Interviewer: The target is a globin domain-containing protein from Daphnia, possibly a single domain of it: MSHTSPNGSQLLEDLQREQPETIASSDDNPIDPVTGLSQRERDYIQQSWHHVRQDLKAAGLGFFQAFFKAHPDYQLKFKKFADVPADQLADNKSFLVHAMSVMNAVTMVVDSLDDIPKLVNELKNLGKNHGRHNIKTENFRNLTVVLVAFLESALGSQLFPEDVKQSWIKALDVVVGVVATGLPQPSPDDDAGSAM

The starting nanobody is: EVQLVESGGGLVQPGGSLTLSCAASGFTIRPYLMAWYRQAPGKKRELVAGITSSGSTTYMDSVKGRFTISRDNAKNSVYLQMNSLRAEDTAVYYCATNRLGGFPSYNPDLYDLWGQGTLVTVSS

The two are predicted to dock like this:
């Protein structure tokens, strides 16, 4: 029932990672014009996340334990578990639901790297939904910093070498920028691409 | 009292096969990610394969399709079936885990328990 046996989804992901589709022999690393991510960078993100998604619940627990250790005040933004001691979070149902929601959102980002219009729409909605909870761009930026540090620690240098790490940083910078377009702003005219 | 003991290493010709075993004692492996690492002379230790408590597996690229990791929680053991062996597979192979961490990890710096290793030599 726990389904630890290999399945079609796992085999397909492995084949896609081992034999990526190549573009003509003279150009085998196209760059997405909206995000600036190359195919190799997108593949690195997808391949590294593959290892984490094998146990998303455990990853979510580890990530949020690291996040609240780095930013203890952020736990207060979650009324249902604001007062839960760190050593009891793993047994708190509201925390587990939220941790999985965040891990599924990261998974959506990773799975949508080849469908940028969908990715952008989902991220704008994410920003709008968090604006109602007094969440600011800095909070998302801090989250992405902790996420990269968590991935580096969890995967180690063999599965998360510098090129993979930089690919994540680059992608998450784009993610934060798009999420921010859905958040309340203190000034009326901040456009990242057109600020003068 | 708490230990991992590898066995099954030896000398084998290129193209041959070996099965490595890792027997745990003093604790049960069931809740832990278990991993095989190897270290060739003059090289850094590297992950070969890992298997989570739920049975999901990870392999380094150079061994995919040739090596198979498995676990038998009832026998408290982990196995590495190595087929189509190459000279580059020559190394000391270590079984390892992190019993003290809060989540499974493929980062060997977090591992608290290592076996003593078993030598695999692939030579013609």

Designer: Every structure and outcome here is a computed prediction, with no laboratory measurement behind it.

Interviewer: With each chain numbered sequentially, the first candidate is S56H+S105I. Binder S56, in CDR2, rests against target Q54, while S105, in CDR3, touches target A154 and hydrogen-bonds to its backbone. What happens?

Designer: The pair is predicted to be damaging relative to the starting nanobody, which remains the template, meaning the best design so far. No reliable binding pose emerges. Isoleucine lacks serine's hydroxyl, which may matter, but either swap could be responsible.

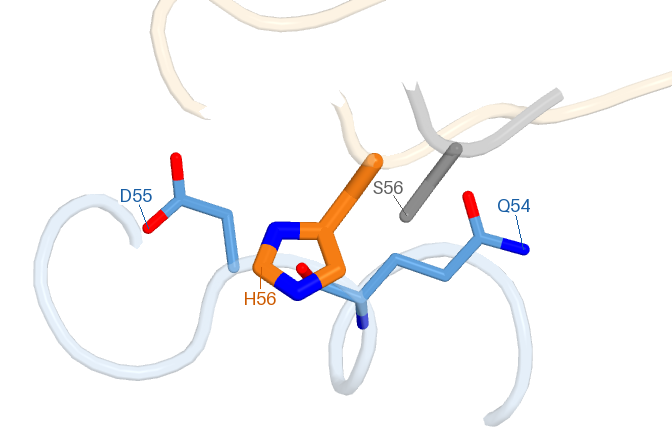
S56H near target Q54 and D55, with the old side chain gray, the new one orange and target residues blue. In every panel, a dashed line is a polar contact in that particular model; only those that persist from model to model count as bonds in the text.

Interviewer: What about P104F+N107S? In CDR3, P104 touches target A58, and N107 lies against target S153 and G156, hydrogen-bonding to the S153 backbone.

Designer: That is predicted to be severely damaging, and the binder's placement becomes uncertain. Losing proline may loosen the loop, and serine may be too short to reach asparagine's partner.

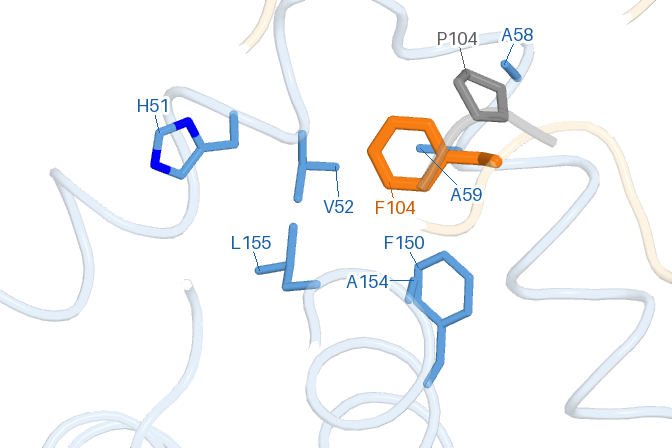
P104F among target A58, A59, F150 and A154.

Interviewer: And S56H+N107Q, changing the serine beside target Q54 and the asparagine bonded to target S153?

Designer: Strongly damaging, according to the prediction, with no trustworthy contacts to read. Glutamine keeps the amide but adds a carbon, so exact reach may matter at 107, though histidine could share the blame.

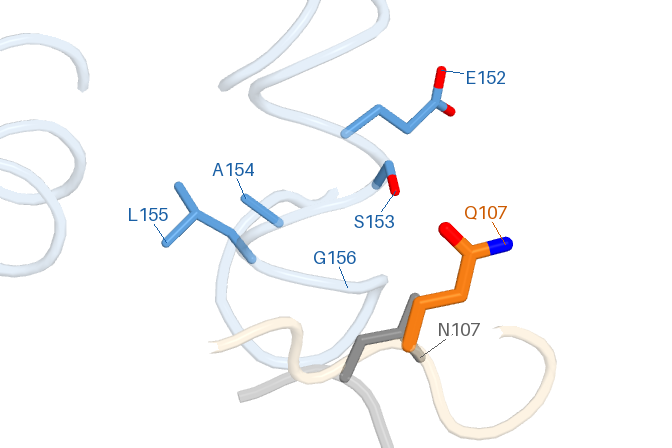
N107Q beside the target stretch from E152 to G156.

Interviewer: In S54T+Y106S, the CDR2 serine only grazes target Q54. The CDR3 tyrosine leans on target L155 and L159, and its backbone hydrogen-bonds to that of A154. How does this fare?

Designer: It is predicted to be very damaging. The pose is unresolved, but serine probably cannot cover two nonpolar leucines as an aromatic ring does.

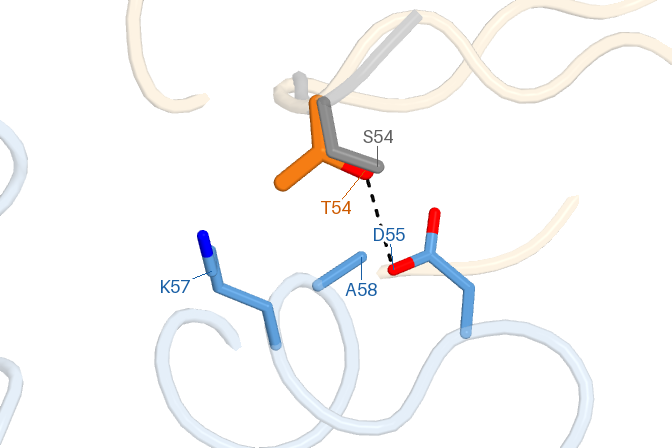
S54T near target D55, K57 and A58, with the old binder overlaid on the new pose.

Interviewer: S54I+F103R changes that same peripheral serine along with F103, whose CDR3 ring sits against target G62, F150 and A154. What is the result?

Designer: These swaps are predicted to be damaging, and the binder finds no dependable position. Charged arginine is plausibly a poor match for that largely nonpolar patch of helical surface.

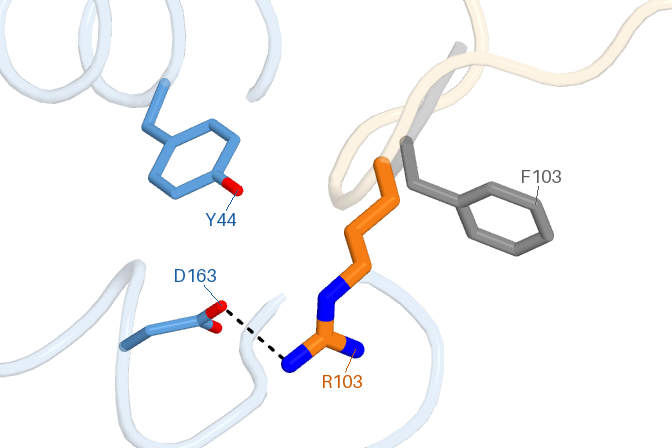
F103R with target Y44 and D163, the old binder superimposed on the new pose.

Interviewer: How about T58L+S105M? Binder T58, in CDR2, touches and hydrogen-bonds to target H51, and S105 bonds to the backbone of target A154.

Designer: This candidate is predicted to be tolerated, about level with the template, so it is not carried forward. Both hydrogen bonds go, but L58 still meets H51, and M105 touches target A154 and L155. The pose shifts: framework M60 gains target Q158, F103 trades target G62 for A59, and P104 and Y106 lose target A58 and L155, respectively. The new packing may roughly offset the losses.

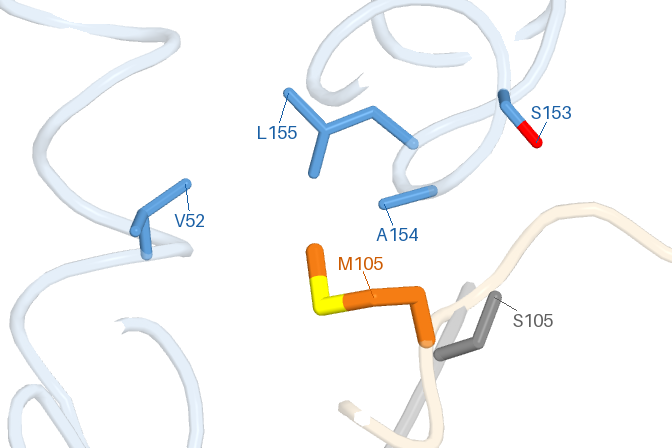
S105M beside target V52, S153, A154 and L155.

Interviewer: G102P+F103Y alters two CDR3 neighbours. G102 has no steady partner, while F103 occupies the target's G62, F150 and A154 patch. What follows?

Designer: The pair is predicted to be advantageous and becomes the template. P102 brushes target A58 and Q65, while Y103 keeps the ring's contacts and adds A58. Elsewhere, binder T52 reaches target Q54, and M60 reaches target Q158. Proline may stiffen the loop while tyrosine preserves the aromatic fit, but their contributions cannot be separated.

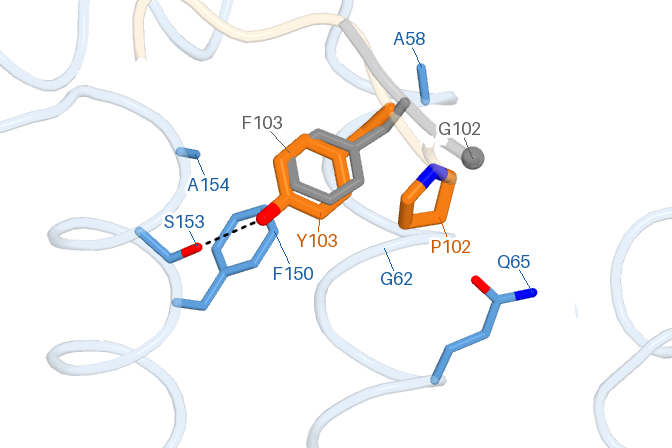
G102P+F103Y with target A58, G62, Q65, F150 and A154.

Interviewer: On that template, what does Y103L+P104K do? Y103 covers target A58, G62, F150 and A154, and P104 touches target D55 and A58.

Designer: It is predicted to be highly damaging, leaving no credible pose. Lysine might seem a natural partner for acidic D55, but losing both a flat ring and proline's backbone constraint may outweigh any attraction.

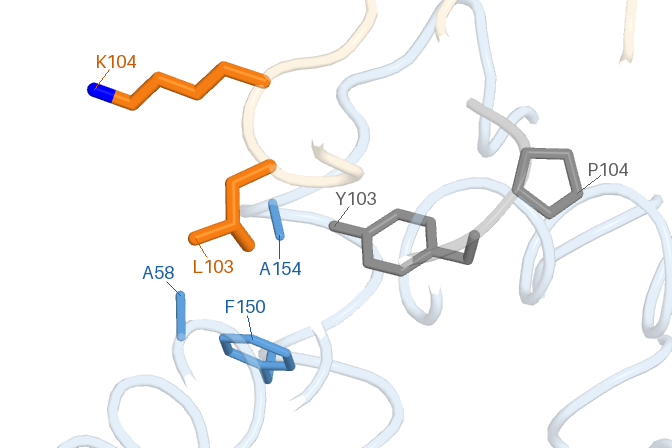
Y103L+P104K near target A58, F150 and A154, with the old binder aligned to the new pose.

Interviewer: Consider S105M+Y106F. Both old residues hydrogen-bond to the backbone of target A154, and in this template Y106 also bonds to target Q54 and touches L159.

Designer: The combination is predicted to be severely damaging. M105 spreads across target V52, A59, A154 and L155. F106 retains the backbone bond and L159 but loses the Q54 bond. As the pose shifts, N107 gains a backbone bond to A154, while T52 leaves Q54 and Y103 leaves target G62 and F150. Since S105M appears in a tolerated pair, the trouble may be the missing tyrosine hydroxyl, or methionine's bulk in this altered loop.

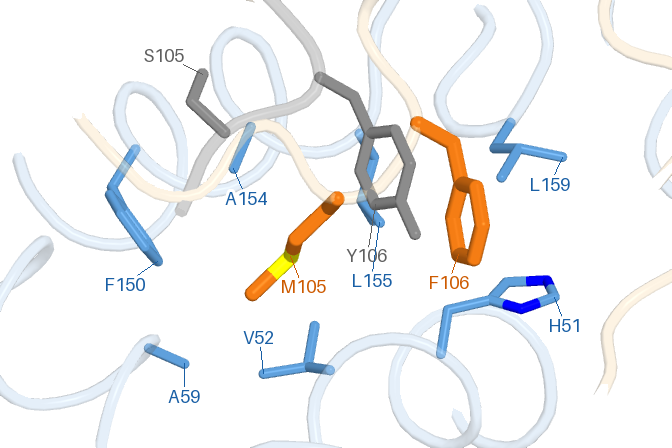
S105M+Y106F among target V52, A59, A154, L155 and L159.

Interviewer: What of P102G+Y106R? It restores glycine where proline skims target A58 and Q65, and replaces the tyrosine contacting target Q54, A154 and L159.

Designer: That candidate is predicted to be damaging, and it docks differently. G102 lightly meets target A58, L61 and G62. R106 hydrogen-bonds to the backbone of target S153 and A154 and touches G156 instead of L159. Those polar contacts apparently do not make up for the lost ring and a looser loop.

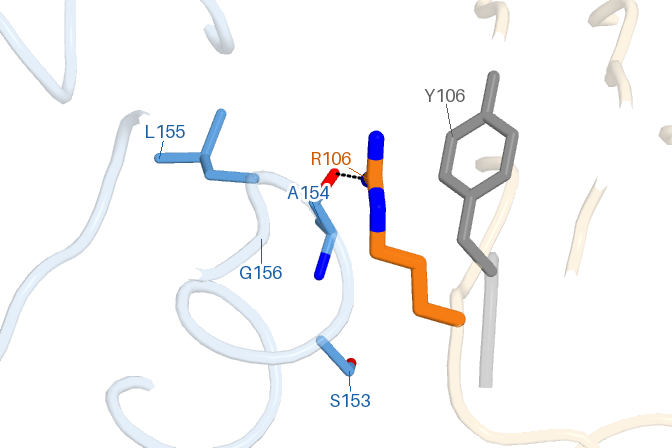
Y106R along target S153 to G156, with the old binder overlaid on the new pose.

Interviewer: And P104A+Y106H, replacing the proline against target D55 and A58 together with that same tyrosine?

Designer: Here the swaps are predicted to be very damaging, and the binding arrangement is unclear. Alanine may relax the loop, while histidine's smaller, more polar ring may suit target L159 poorly.

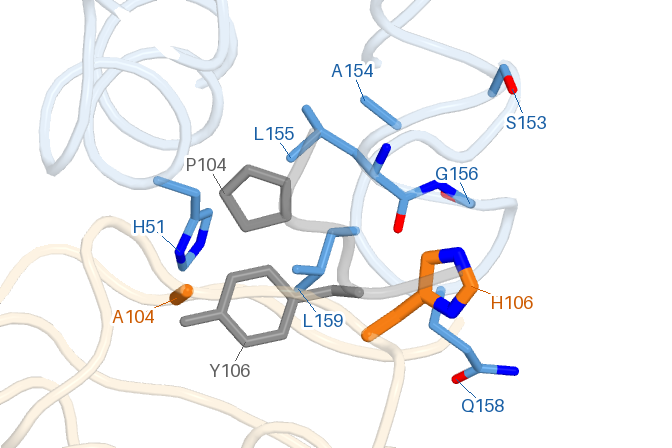
P104A+Y106H with target H51, A154, L155 and L159.

Interviewer: S56L+L110P changes the serine against target Q54 and a CDR3 leucine in faint contact with target S153. How does it compare?

Designer: It is predicted to be strongly damaging. Without a reliable pose, contacts cannot explain why, though proline at 110 could distort CDR3.

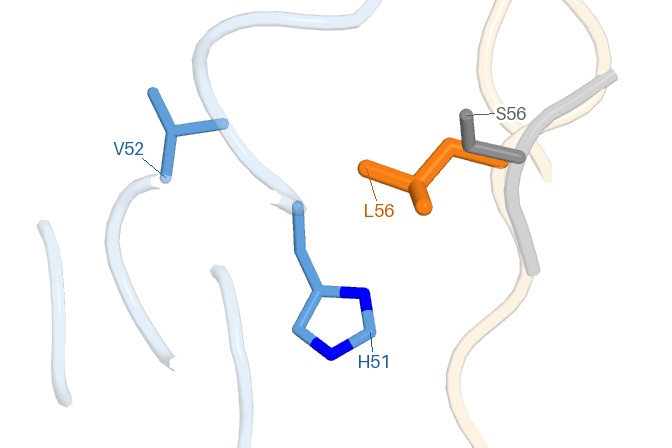
S56L near target H51 and V52, with the old binder superimposed on the new pose.

Interviewer: What about S56Y+T58L in CDR2? S56 lies against target Q54, and T58 touches and hydrogen-bonds to target H51.

Designer: Together they are predicted to be advantageous, and both join the template. Y56 contacts target H50 and Q54 and hydrogen-bonds to H51, while L58 bridges target H51 and L159. Binder T52 loses Q54, and Y103 loses target A58. Tyrosine may take over the hydrogen bond that threonine gives up, letting leucine extend the nonpolar contact, although neither swap is seen alone.

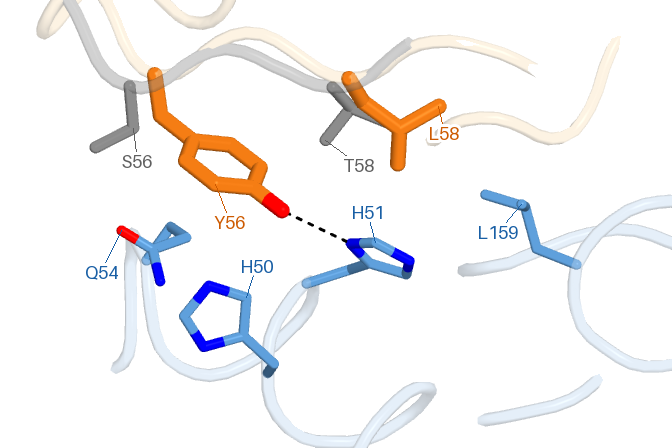
S56Y+T58L against target H50, H51, Q54 and L159.

Interviewer: N98D+L110D puts two acids in CDR3. N98 has no stable target contact, and L110 just reaches target S153. What is the effect?

Designer: The prediction is that this is severely damaging. D98 still has no steady partner, while D110 hydrogen-bonds to S153 and Y103 regains target A58. However, S105 and N107 lose their packing against target A154 and S153, respectively. These modest changes hardly explain so large a loss. The added charges may disturb the loop or be costly to strip of water.

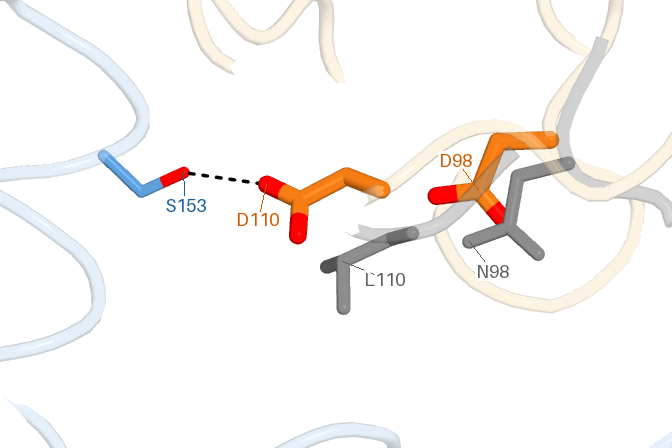
N98D+L110D with target S153, the old binder aligned to the new pose.

Interviewer: Take Y106T+L110F. Y106 now lies on target L155 and L159 with its backbone bonded to A154, and L110 grazes target S153.

Designer: Those swaps are predicted to be highly damaging, with no well-defined placement. Small, branched threonine probably cannot cover the leucines, and a ring at 110 does not appear to compensate.

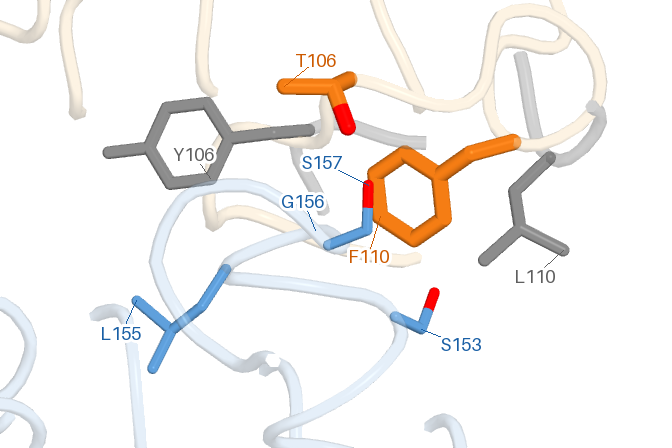
Y106T+L110F near target S153, L155, G156 and S157, with the old binder overlaid on the new pose.

Interviewer: How does Y56H+N107F do? Y56 engages target H50, H51 and Q54, while N107 touches target S153 and G156 and bonds to the S153 backbone.

Designer: It is predicted to be very damaging, and its contacts are too uncertain to interpret. Phenylalanine's side chain cannot supply asparagine's hydrogen bond, and histidine may fall short of tyrosine's reach.

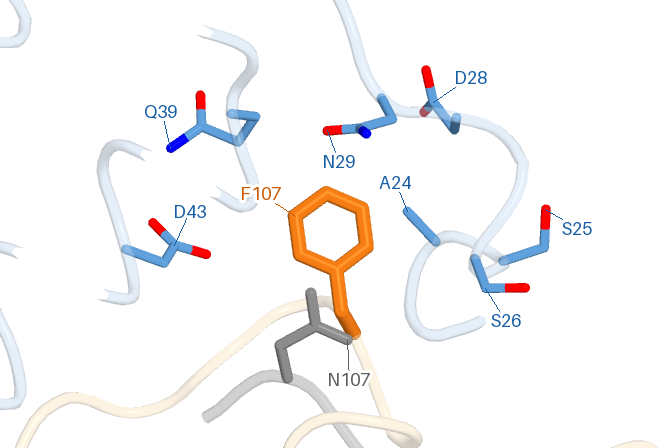
N107F with target S25, S26, D28, Q39 and D43, the old binder superimposed on the new pose.

Interviewer: And T52R+T57A? Neither CDR2 threonine contacts the target consistently in this template.

Designer: This pair is predicted to be advantageous, so it is kept. R52 hydrogen-bonds to the backbone of target H51 and lies along Q54. A57 has no steady partner, and N107 loses its packing against target S153. Arginine's length plausibly spans a gap that threonine cannot, though an indirect effect of alanine remains possible.

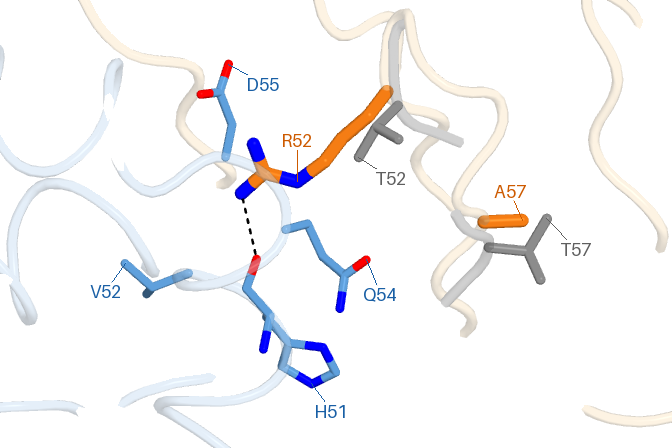
T52R+T57A near target H51, V52, Q54 and D55.

Interviewer: Which design is best overall?

Designer: The one carrying T52R+S56Y+T57A+T58L+G102P+F103Y. Together these swaps are predicted to be strongly advantageous over the start, with a confidently modelled interface. Its sequence is: EVQLVESGGGLVQPGGSLTLSCAASGFTIRPYLMAWYRQAPGKKRELVAGIRSSGYALYMDSVKGRFTISRDNAKNSVYLQMNSLRAEDTAVYYCATNRLGPYPSYNPDLYDLWGQGTLVTVSS

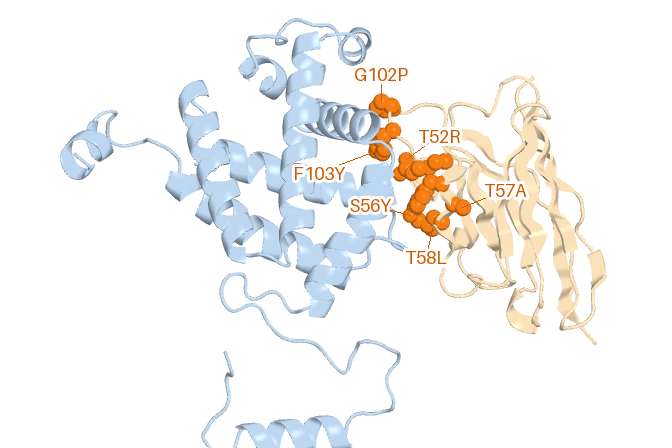
The final complex, with the target pale blue, the binder pale orange and side chains that differ from the start as orange spheres.

Interviewer: What does this target want from a binder?

Designer: The predictions favor a CDR3 with prolines at 102 and 104, against target Q65 and A58, flanking an aromatic ring at 103. Tyrosine there covers target G62, F150 and A154 and hydrogen-bonds to S153. Compact, polar S105 and N107 bond to the target backbone around S153 and A154, while Y106 adds a backbone bond and covers target L155 and L159.

In CDR2, they favor a long hydrogen-bond donor, R52, a polar aromatic, Y56, and a nonpolar L58, gathered around target H50, H51 and Q54. Framework L47 and M60 complete the interface at target Q158 and L159.

They disfavor candidates that lose the ring at 103 or replace P104, Y106, N107 or L110, even with similar residues. Because every swap comes paired with another, those single-position preferences remain inferences.